# Tuning an antibody Fv against a Pseudoalteromonas single-stranded DNA-binding protein

The starting design was an antibody Fv modelled with both chains against a single-stranded DNA-binding protein from an unclassified Pseudoalteromonas. All structures and binding effects here were computed, and none was measured.

Target (possibly one domain): MSVIIEVMDTNNSHLPKPRTIKGKDGKADRVIYDQTAFAHLGGVFPVEMRLTHNDVSEVLEVGKYLLHPTSFKVGRFGGLEIDNFNMVLEPYTPAAK

Starting design: VH: EVQLVESGGGLVQPGGSLRLSCAASGFTFSKYAMSWVRQAPGKGLEWVSVIGRFGSTYYADSVKGRFTISRHNSKNTLYLQMNSLRAEDTAVYYCARGRYYLDVWGQGTTVTVSS VL: DIVMTQSPSFLSASVGDRVTITCRASQGVLEYLLAWYQQKPGKAPKLLIYAADILQSGVPSRFSGSGSGTEFTLTISSLQPEDFATYYCQQNSGLSPMTFGQGTKLEIK

Backbone model:
């Protein structure tokens, strides 16, 4: 996998920011967690993006991550798309030495 | 039911060692950061250490170099190896789930460091 | 390290009272990482409020939190007998280690 997502400490942007999603028709409110990340998409600079997590345990520490192929789906018009509900990021550890 | 159970506390001499264990159940252990927090007799809470779900470790300055946090995900167990113990390490040690907020706590295990 | 100072350290109140506990930080902290815990004698702490004002699941609605910057409050709108406990605030500001306030012991008259 070639897409690298980087979590950086830029003015605390990596820390989890909760956001409440209101429940409807008697359902409880939900809390989700946003953090800022940066996608390396082949340009000179990485591009800012938002990661959203359903649980605070999913929040990523500062570091680089590989976007796992299961994070993608084929959309209704046949295009390759990110499956925002199934994003999987795994630690990228470049070979030491 | 989410549950954390600590064990391994006891009486030890200064300079001694102990290993604490925390057995986790009722949740996917490998997906959570885990923390140790201690409470000296009659005192407040003091954070000791955290281990991330990918194995990164962080320590309070008061224990750095003496304590080692670790986890065994297939056994659903968190550990705290405590070396070079001092009288000021005397406390109830709590296992807790989380890194930023500690949403599940064990009942604690008591460590007494006394000559 | 960021020092969290609670006031009062000890509080006695009657069932039905409104109770307010204040937590002050030695420097600005991130409110979305500020939490409150309840600890009953002989028991482990229990998370009450996180992100300064979000109620943990299963916590009664009489508990509420507020604040930002260096000053945060926990309020119990109508004190119940089971609220006898010690209360701790907790900050986590990224680069500083997690720290707790010294605690506020709440007794019921």
């Amino acid at each position: 996998m070639s897409v690298i997502i980087e979590v950086m400490d830029t003015n605390n942007s990596h820390l989890p920011k909760p956001r409440t999603i209101k429940g409807k028709d008697g359902k409880a409110d939900r809390v989700i967690y946003d953090q800022t990340a940066f996608a390396h998409l082949g340009g000179v600079f990485p591009v800012e993006m938002r990661l959203t997590h359903n649980d605070v345990s999913e929040v990523l520490e500062v570091g680089k991550y590989l976007l796992h192929p299961t994070s993608f789906k084929v959309g209704r018009f046949g295009g390759l798309e990110i499956d925002n509900f199934n994003m999987v990021l795994e630690p990228y550890t470049p070979a030491a030495k | 039911e989410v549950q954390l159970v600590e064990s391994g506390g006891g009486l030890v001499q200064p300079g001694g060692s102990l290993r604490l264990s925390c057995a986790a159940s009722g949740f996917t252990f490998s997906k959570y950061a885990m923390s140790w927090v201690r409470q000296a007799p009659g005192k407040g809470l003091e954070w000791v250490s955290v281990i991330g779900r990918f194995g990164s470790t962080y320590y309070a300055d008061s224990v750095k170099g003496r304590f080692t946090i670790s986890r065994h995900n297939s056994k659903n167990t968190l550990y705290l190896q405590m070396n070079s113990l001092r009288a000021e390490d005397t406390a109830v040690y709590y296992c807790a789930r989380g890194r930023y907020y500690l949403d599940v706590w064990g009942q604690g295990t008591t460590v007494t460091v006394s000559s | 390290d960021i020092v969290m100072t609670q006031s009062p350290s000890f509080l006695s109140a009657s069932v039905g009272d409104r109770v307010t506990i204040t937590c002050r930080a030695s420097q600005g902290v991130l409110e979305y990482l500020l939490a409150w815990y309840q600890q009953k004698p002989g028991k482990a702490p229990k998370l009450l409020i996180y992100a300064a004002d979000i109620l943990q699941s299963g916590v009664p609605s009489r508990f509420s939190g507020s604040g930002s910057g260096t000053e945060f409050t926990l309020t119990i709108s109508s004190l119940q007998p089971e609220d006898f406990a010690t209360y701790y605030c907790q900050q986590n500001s990224g680069l500083s280690p997690m720290t707790f306030g010294q605690g506020t012991k709440l007794e019921i008259k």

H: and L: mark the binder's heavy and light chains, and unprefixed residues are the target's. Numbering is sequential along each chain.

On the heavy side, H:S56, H:Y58 and H:R99 made polar contacts with E61. H:Y32 and H:R53 met the helical residues S57 and E58, H:F54 rested on Y65 and P91, and H:Y100 and H:Y101 covered L15, P16, V56 and V59. The light chain lay along N12, L15 through P18, and V31.

Each round modified the reference, meaning the best design so far.

## Round 1: H:R99T/H:Y100I/L:L30Y

H:R99T/H:Y100I/L:L30Y ranked far worse than the start, and the variant could not be placed reliably. Threonine cannot replace the H:R99 salt bridge to E61, and isoleucine lacks the ring that covered L15, P16 and V59. Either could matter, as could enlarging L:L30 beside N12.

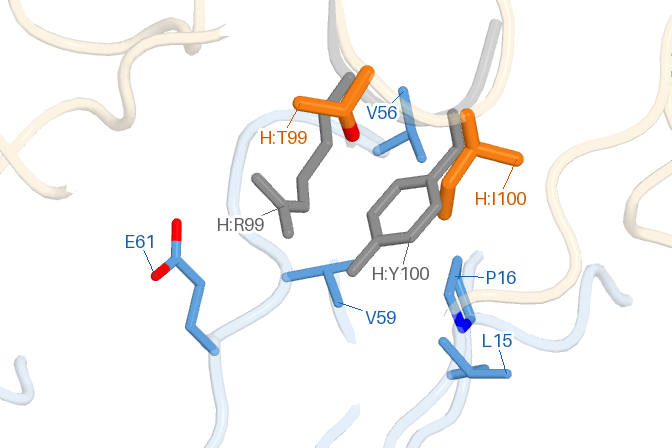
H:Y100I and H:R99T overlaid on the earlier pose near L15, P16, V59 and E61, with old side chains gray, new ones orange and target residues blue. Dashes in these pictures mark polar contacts in a single prediction; only those that persist from model to model count as bonds in the text.

## Round 2: H:Y58E/L:L33F/L:I54F

With H:Y58E/L:L33F/L:I54F, predicted binding was reduced and the pose became uncertain. Glutamate put a negative charge where tyrosine had hydrogen-bonded to E61, inviting repulsion. The phenylalanines may also have crowded sites where L:L33 fitted against L15 and P16, and L:I54 against P18 and V31.

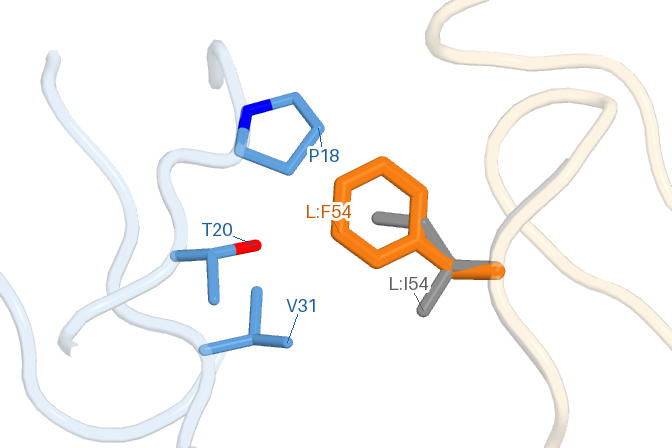
L:I54F with P18, T20 and V31.

## Round 3: H:R99K/L:Y50R

H:R99K/L:Y50R outperformed the start in silico and became the reference. Lysine preserved the salt bridge to E61, while the framework position L:50 traded packing on V31 for a hydrogen bond to Y33. Arginine's long, polar side chain plausibly suits that hydroxyl, although neither substitution was tested alone.

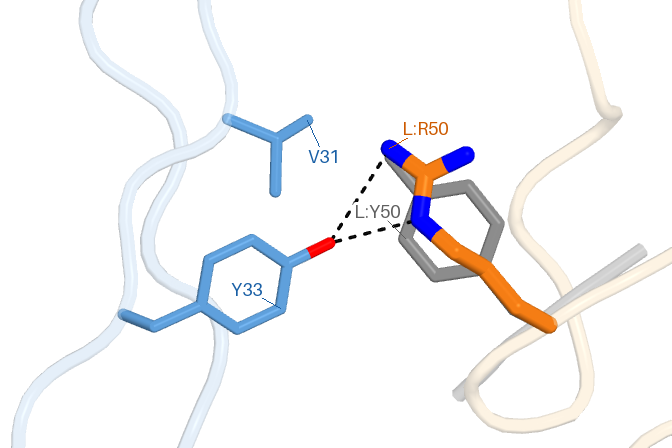
L:Y50R with V31 and Y33.

## Round 4: H:G52R/H:S56K/L:L33F

H:G52R/H:S56K/L:L33F ranked far below the reference, with no dependable pose. Positive charge near E61 looks attractive, but H:G52 only grazed that residue and may leave no room for arginine. The variant also replaced the hydrogen-bonding H:S56 and again enlarged L:L33.

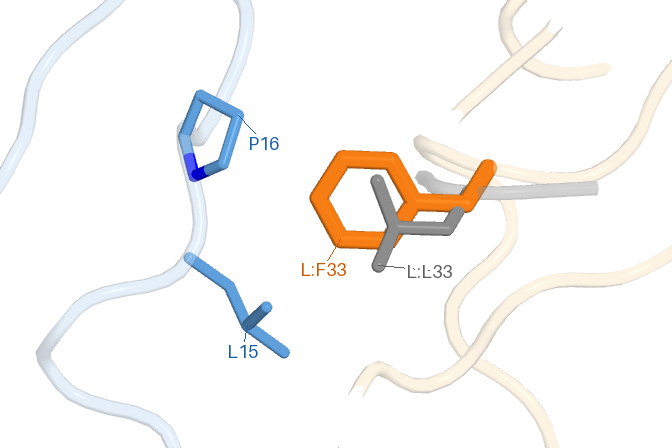
L:L33F beside L15 and P16.

## Round 5: H:S56R/H:Y101W/L:N92Y

Predicted binding improved with H:S56R/H:Y101W/L:N92Y, and all three were carried forward. Where serine had offered a hydrogen bond, H:R56 lay against E61, formed a salt bridge with it and hydrogen-bonded to the V62 backbone. The larger ring of H:W101 kept V56 and added Y33.

L:Y92, at a position previously without steady contact, just brushed L15, and H:Y100 exchanged L15 for V56. The extra reach at H:56 and H:101 is a plausible shared explanation.

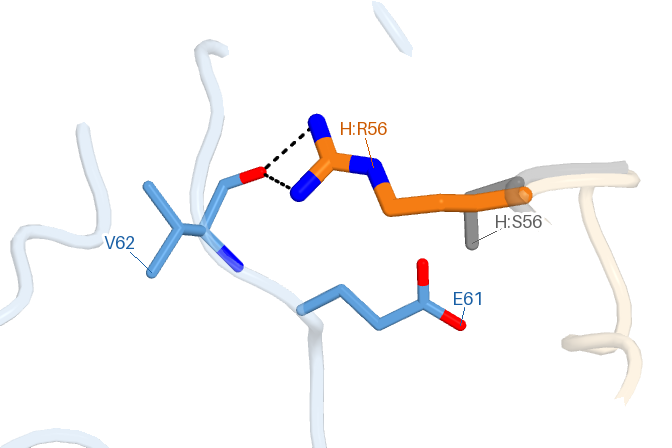
H:S56R with E61 and V62.

## Round 6: H:K31V/H:Y58V/L:I54V

H:K31V/H:Y58V/L:I54V was expected to hurt considerably. Shortening L:I54 gave up P18 and left only a light touch on V31, suggesting that isoleucine's extra carbon fills useful space. H:58 lost an already faint contact with E61, while H:31 remained marginal at S57.

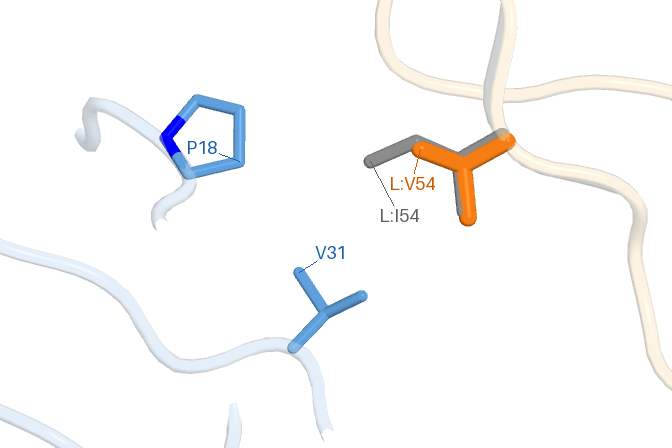
L:I54V against P18 and V31.

## Round 7: H:R53F/H:K99H

The pair H:R53F/H:K99H underperformed badly in silico. Phenylalanine packed on E58 and L60 but could not supply arginine's hydrogen bonds to the S57 and E58 backbone. Histidine, shorter than lysine and mostly neutral, lost the E61 salt bridge. The added packing, including H:Y100 returning to L15, apparently could not compensate.

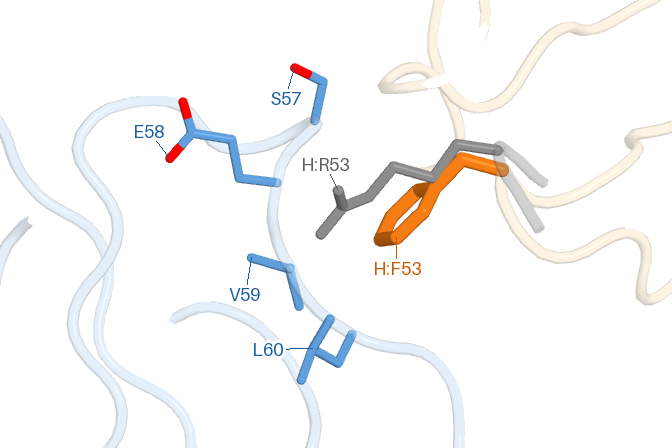
H:R53F alongside S57, E58, V59 and L60.

## Round 8: H:Y58K/H:W101P/L:L30Y

H:Y58K/H:W101P/L:L30Y ranked much worse and left the binding orientation unresolved. Proline removed the ring that covered Y33 and V56 and may have distorted CDR-H3. That clouds any reading of lysine near E61 or tyrosine near N12.

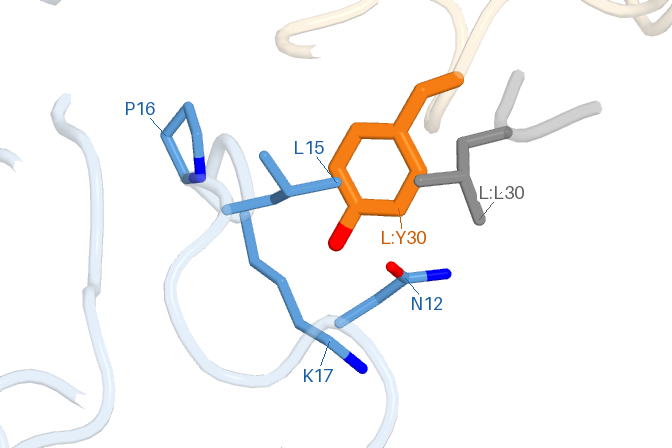
L:L30Y near N12, L15, P16 and K17.

## Round 9: H:Y58M/L:R50F/L:A51S

For H:Y58M/L:R50F/L:A51S, predicted binding fell. L:F50 could not hydrogen-bond to Y33 and only skimmed it, and H:M58 lost tyrosine's slight contact with E61. L:S51 sat more firmly on P18 than alanine had, and H:Y100 regained L15, but these gains seemingly counted for less.

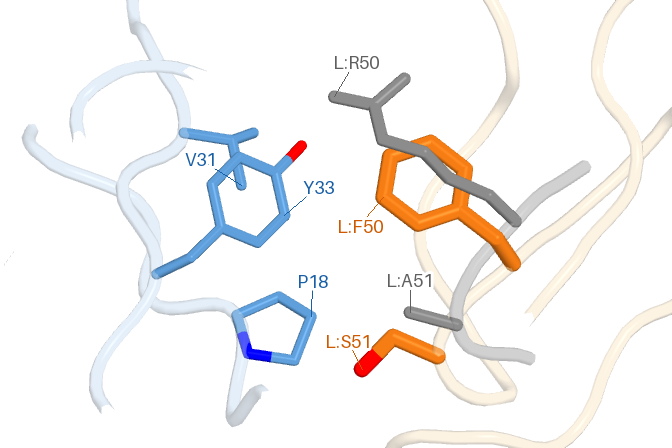
L:R50F and L:A51S with P18, V31 and Y33.

## Round 10: H:Y32F/L:D53S/L:P97K

H:Y32F/L:D53S/L:P97K ranked better, making it the new reference. H:F32 packed on S57 as tyrosine had, so the hydroxyl appeared dispensable. Neither light-chain position held a steady target contact before or after. The contacts do not explain this gain.

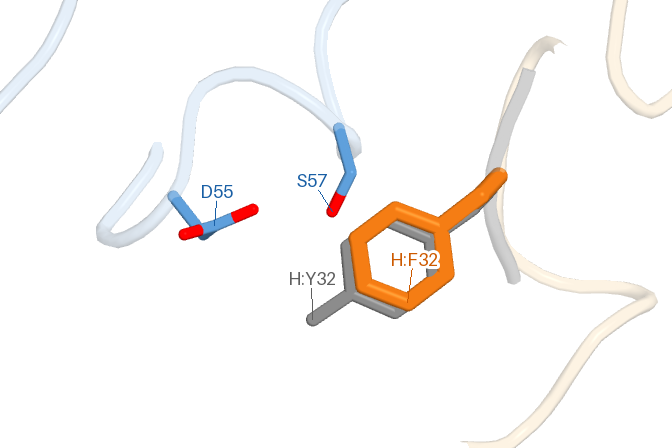
H:Y32F near D55 and S57.

## Round 11: H:R53A/H:K99R/H:Y100G

Predicted binding dropped sharply with H:R53A/H:K99R/H:Y100G, and no reliable pose emerged. Alanine removed the side chain that bonded to the S57 and E58 backbone, and glycine removed the ring on P16, V56 and V59. These are likelier causes than H:R99, which had paired with E61 in the starting design.

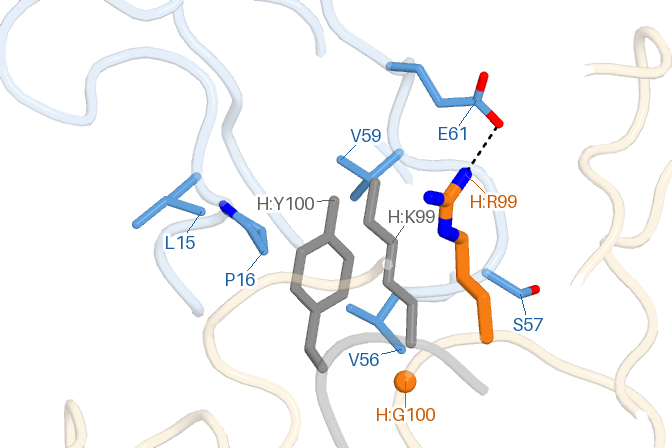
H:K99R and H:Y100G with P16, V56, V59 and E61.

## Round 12: H:F54L/L:Y32M

H:F54L/L:Y32M fell far behind the reference in silico. H:L54 kept P91 but lost Y65, and L:M32 made no lasting contact where tyrosine had covered P16, K17 and P18. Flat rings pack well against proline and tyrosine, so hydrophobicity alone was probably insufficient.

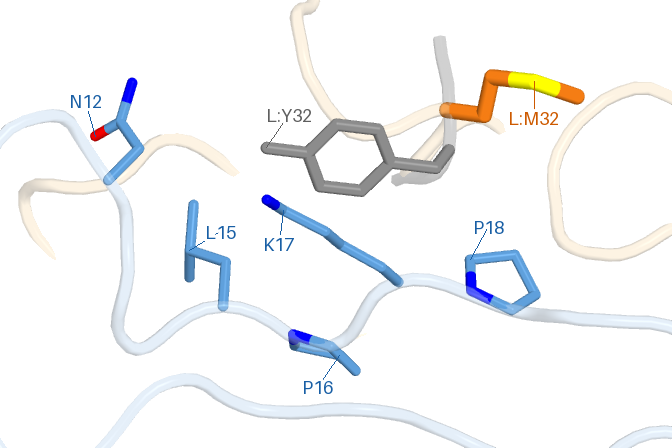
L:Y32M near P16, K17 and P18.

## Round 13: H:F54H/L:S96P

H:F54H/L:S96P also ranked far worse. The smaller, more polar histidine ring held P91 but lost Y65, and neighbouring H:R53 lost its bond to the S57 backbone. L:96 stayed out of steady contact, though proline could have altered its loop.

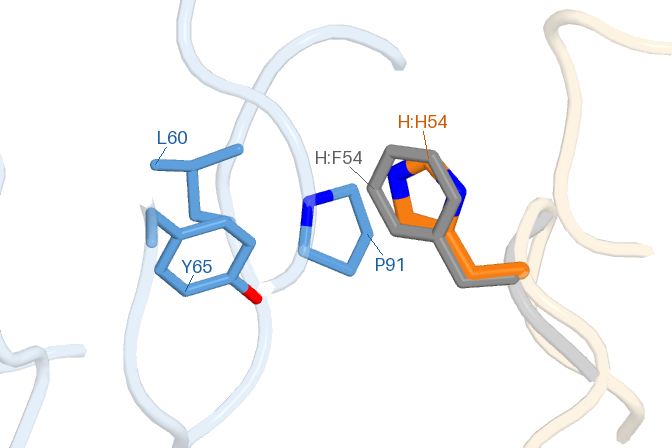
H:F54H with L60, Y65 and P91.

## Round 14: H:Y100H/L:Y32P/L:G94L

H:Y100H/L:Y32P/L:G94L was expected to hurt severely, and its placement was uncertain. Both tyrosines on P16 were replaced at once. Leucine also added bulk where L:G94 had lightly approached D9, N12, H14 and L15, so lost packing and crowding are both possible.

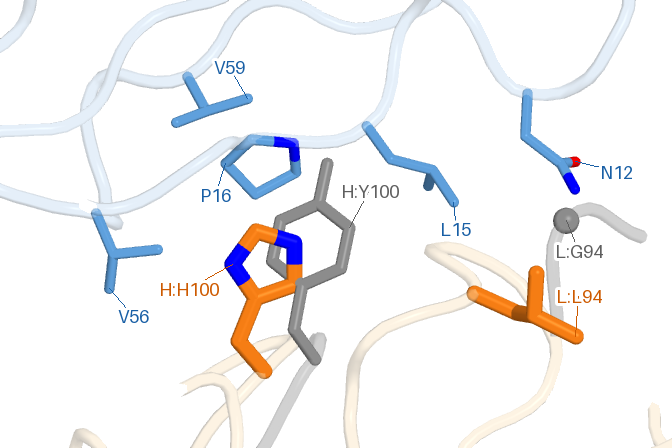
H:Y100H and L:G94L near N12, L15, P16, V56 and V59.

## Round 15: H:G52H/H:R53N/L:A51R

The combination H:G52H/H:R53N/L:A51R underperformed by a wide margin in silico and gave no trustworthy pose. Asparagine may be too short to reach the backbone that H:R53 bonded to. The other substitutions put large side chains into possibly tight spots beside E61 and P18.

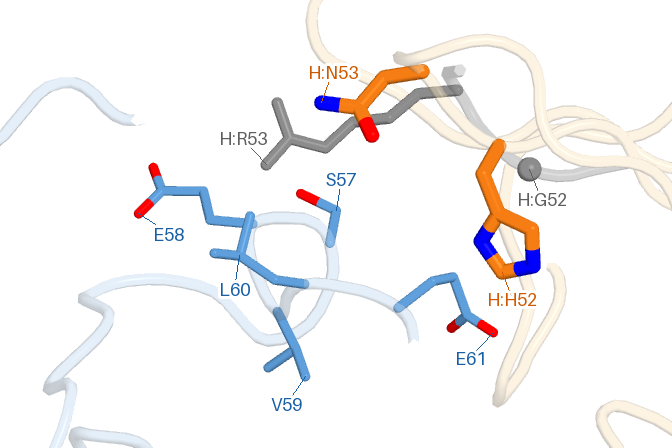
H:R53N and H:G52H along S57 through E61.

## Round 16: H:F54Y/L:Y32H

H:F54Y/L:Y32H ranked worse than the reference. H:Y54 retained Y65 and P91, but H:R53 lost its backbone hydrogen bonds and its packing on E58, perhaps because the added hydroxyl shifted the loop. L:H32 kept K17 and P18 while losing P16.

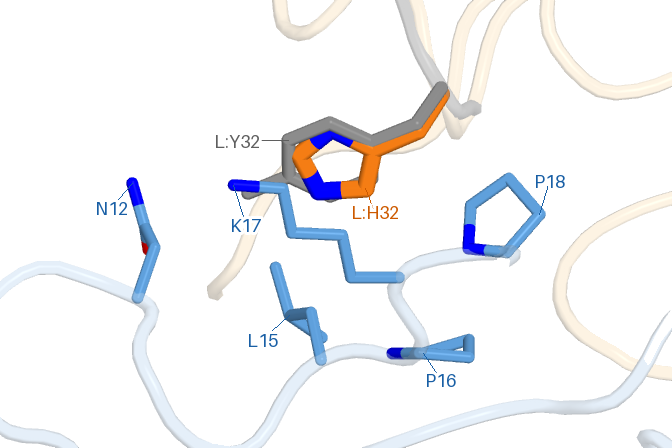
L:Y32H beside P16, K17 and P18.

## The best design

The round 10 design was best overall, ranking far better than the start with a confidently predicted interface. It carried H:Y32F/H:S56R/H:R99K/H:Y101W and L:Y50R/L:D53S/L:N92Y/L:P97K.

Final design: VH: EVQLVESGGGLVQPGGSLRLSCAASGFTFSKFAMSWVRQAPGKGLEWVSVIGRFGRTYYADSVKGRFTISRHNSKNTLYLQMNSLRAEDTAVYYCARGKYWLDVWGQGTTVTVSS VL: DIVMTQSPSFLSASVGDRVTITCRASQGVLEYLLAWYQQKPGKAPKLLIRAASILQSGVPSRFSGSGSGTEFTLTISSLQPEDFATYYCQQYSGLSKMTFGQGTKLEIK

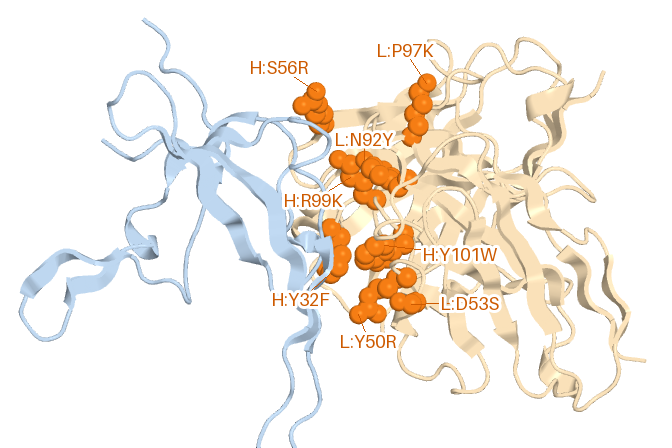
The final complex, with the target pale blue, the binder pale orange and side chains changed from the start as orange spheres.

## What this target wants

Around the acidic stretch, the predictions favor long, positively charged side chains: lysine or arginine at H:99 for the E61 salt bridge, arginine at H:53 for the S57 and E58 backbone, and arginine at H:56 against E61 and the V62 backbone. In the final model, H:R56 retained its packing and backbone bond, while the salt bridge came from H:K99. At Y33, arginine at L:50 provides a hydrogen-bonding partner.

Elsewhere they favor rings: H:F54 on Y65 and P91, H:Y100 on P16, V56 and V59, H:W101 on Y33 and V56, L:Y32 on P16 through P18, and H:F32 on S57. Aliphatic L:L30, L:L33 and L:I54 complete the fit at N12, L15, P16, P18 and V31.

The predictions argue against shrinking the large rings, replacing H:R53, removing the charge at H:99, resizing L:I54, enlarging L:L30 or L:L33, or adding bulk at H:G52 and L:G94. Every substitution was tested in combination, so these preferences remain inferences.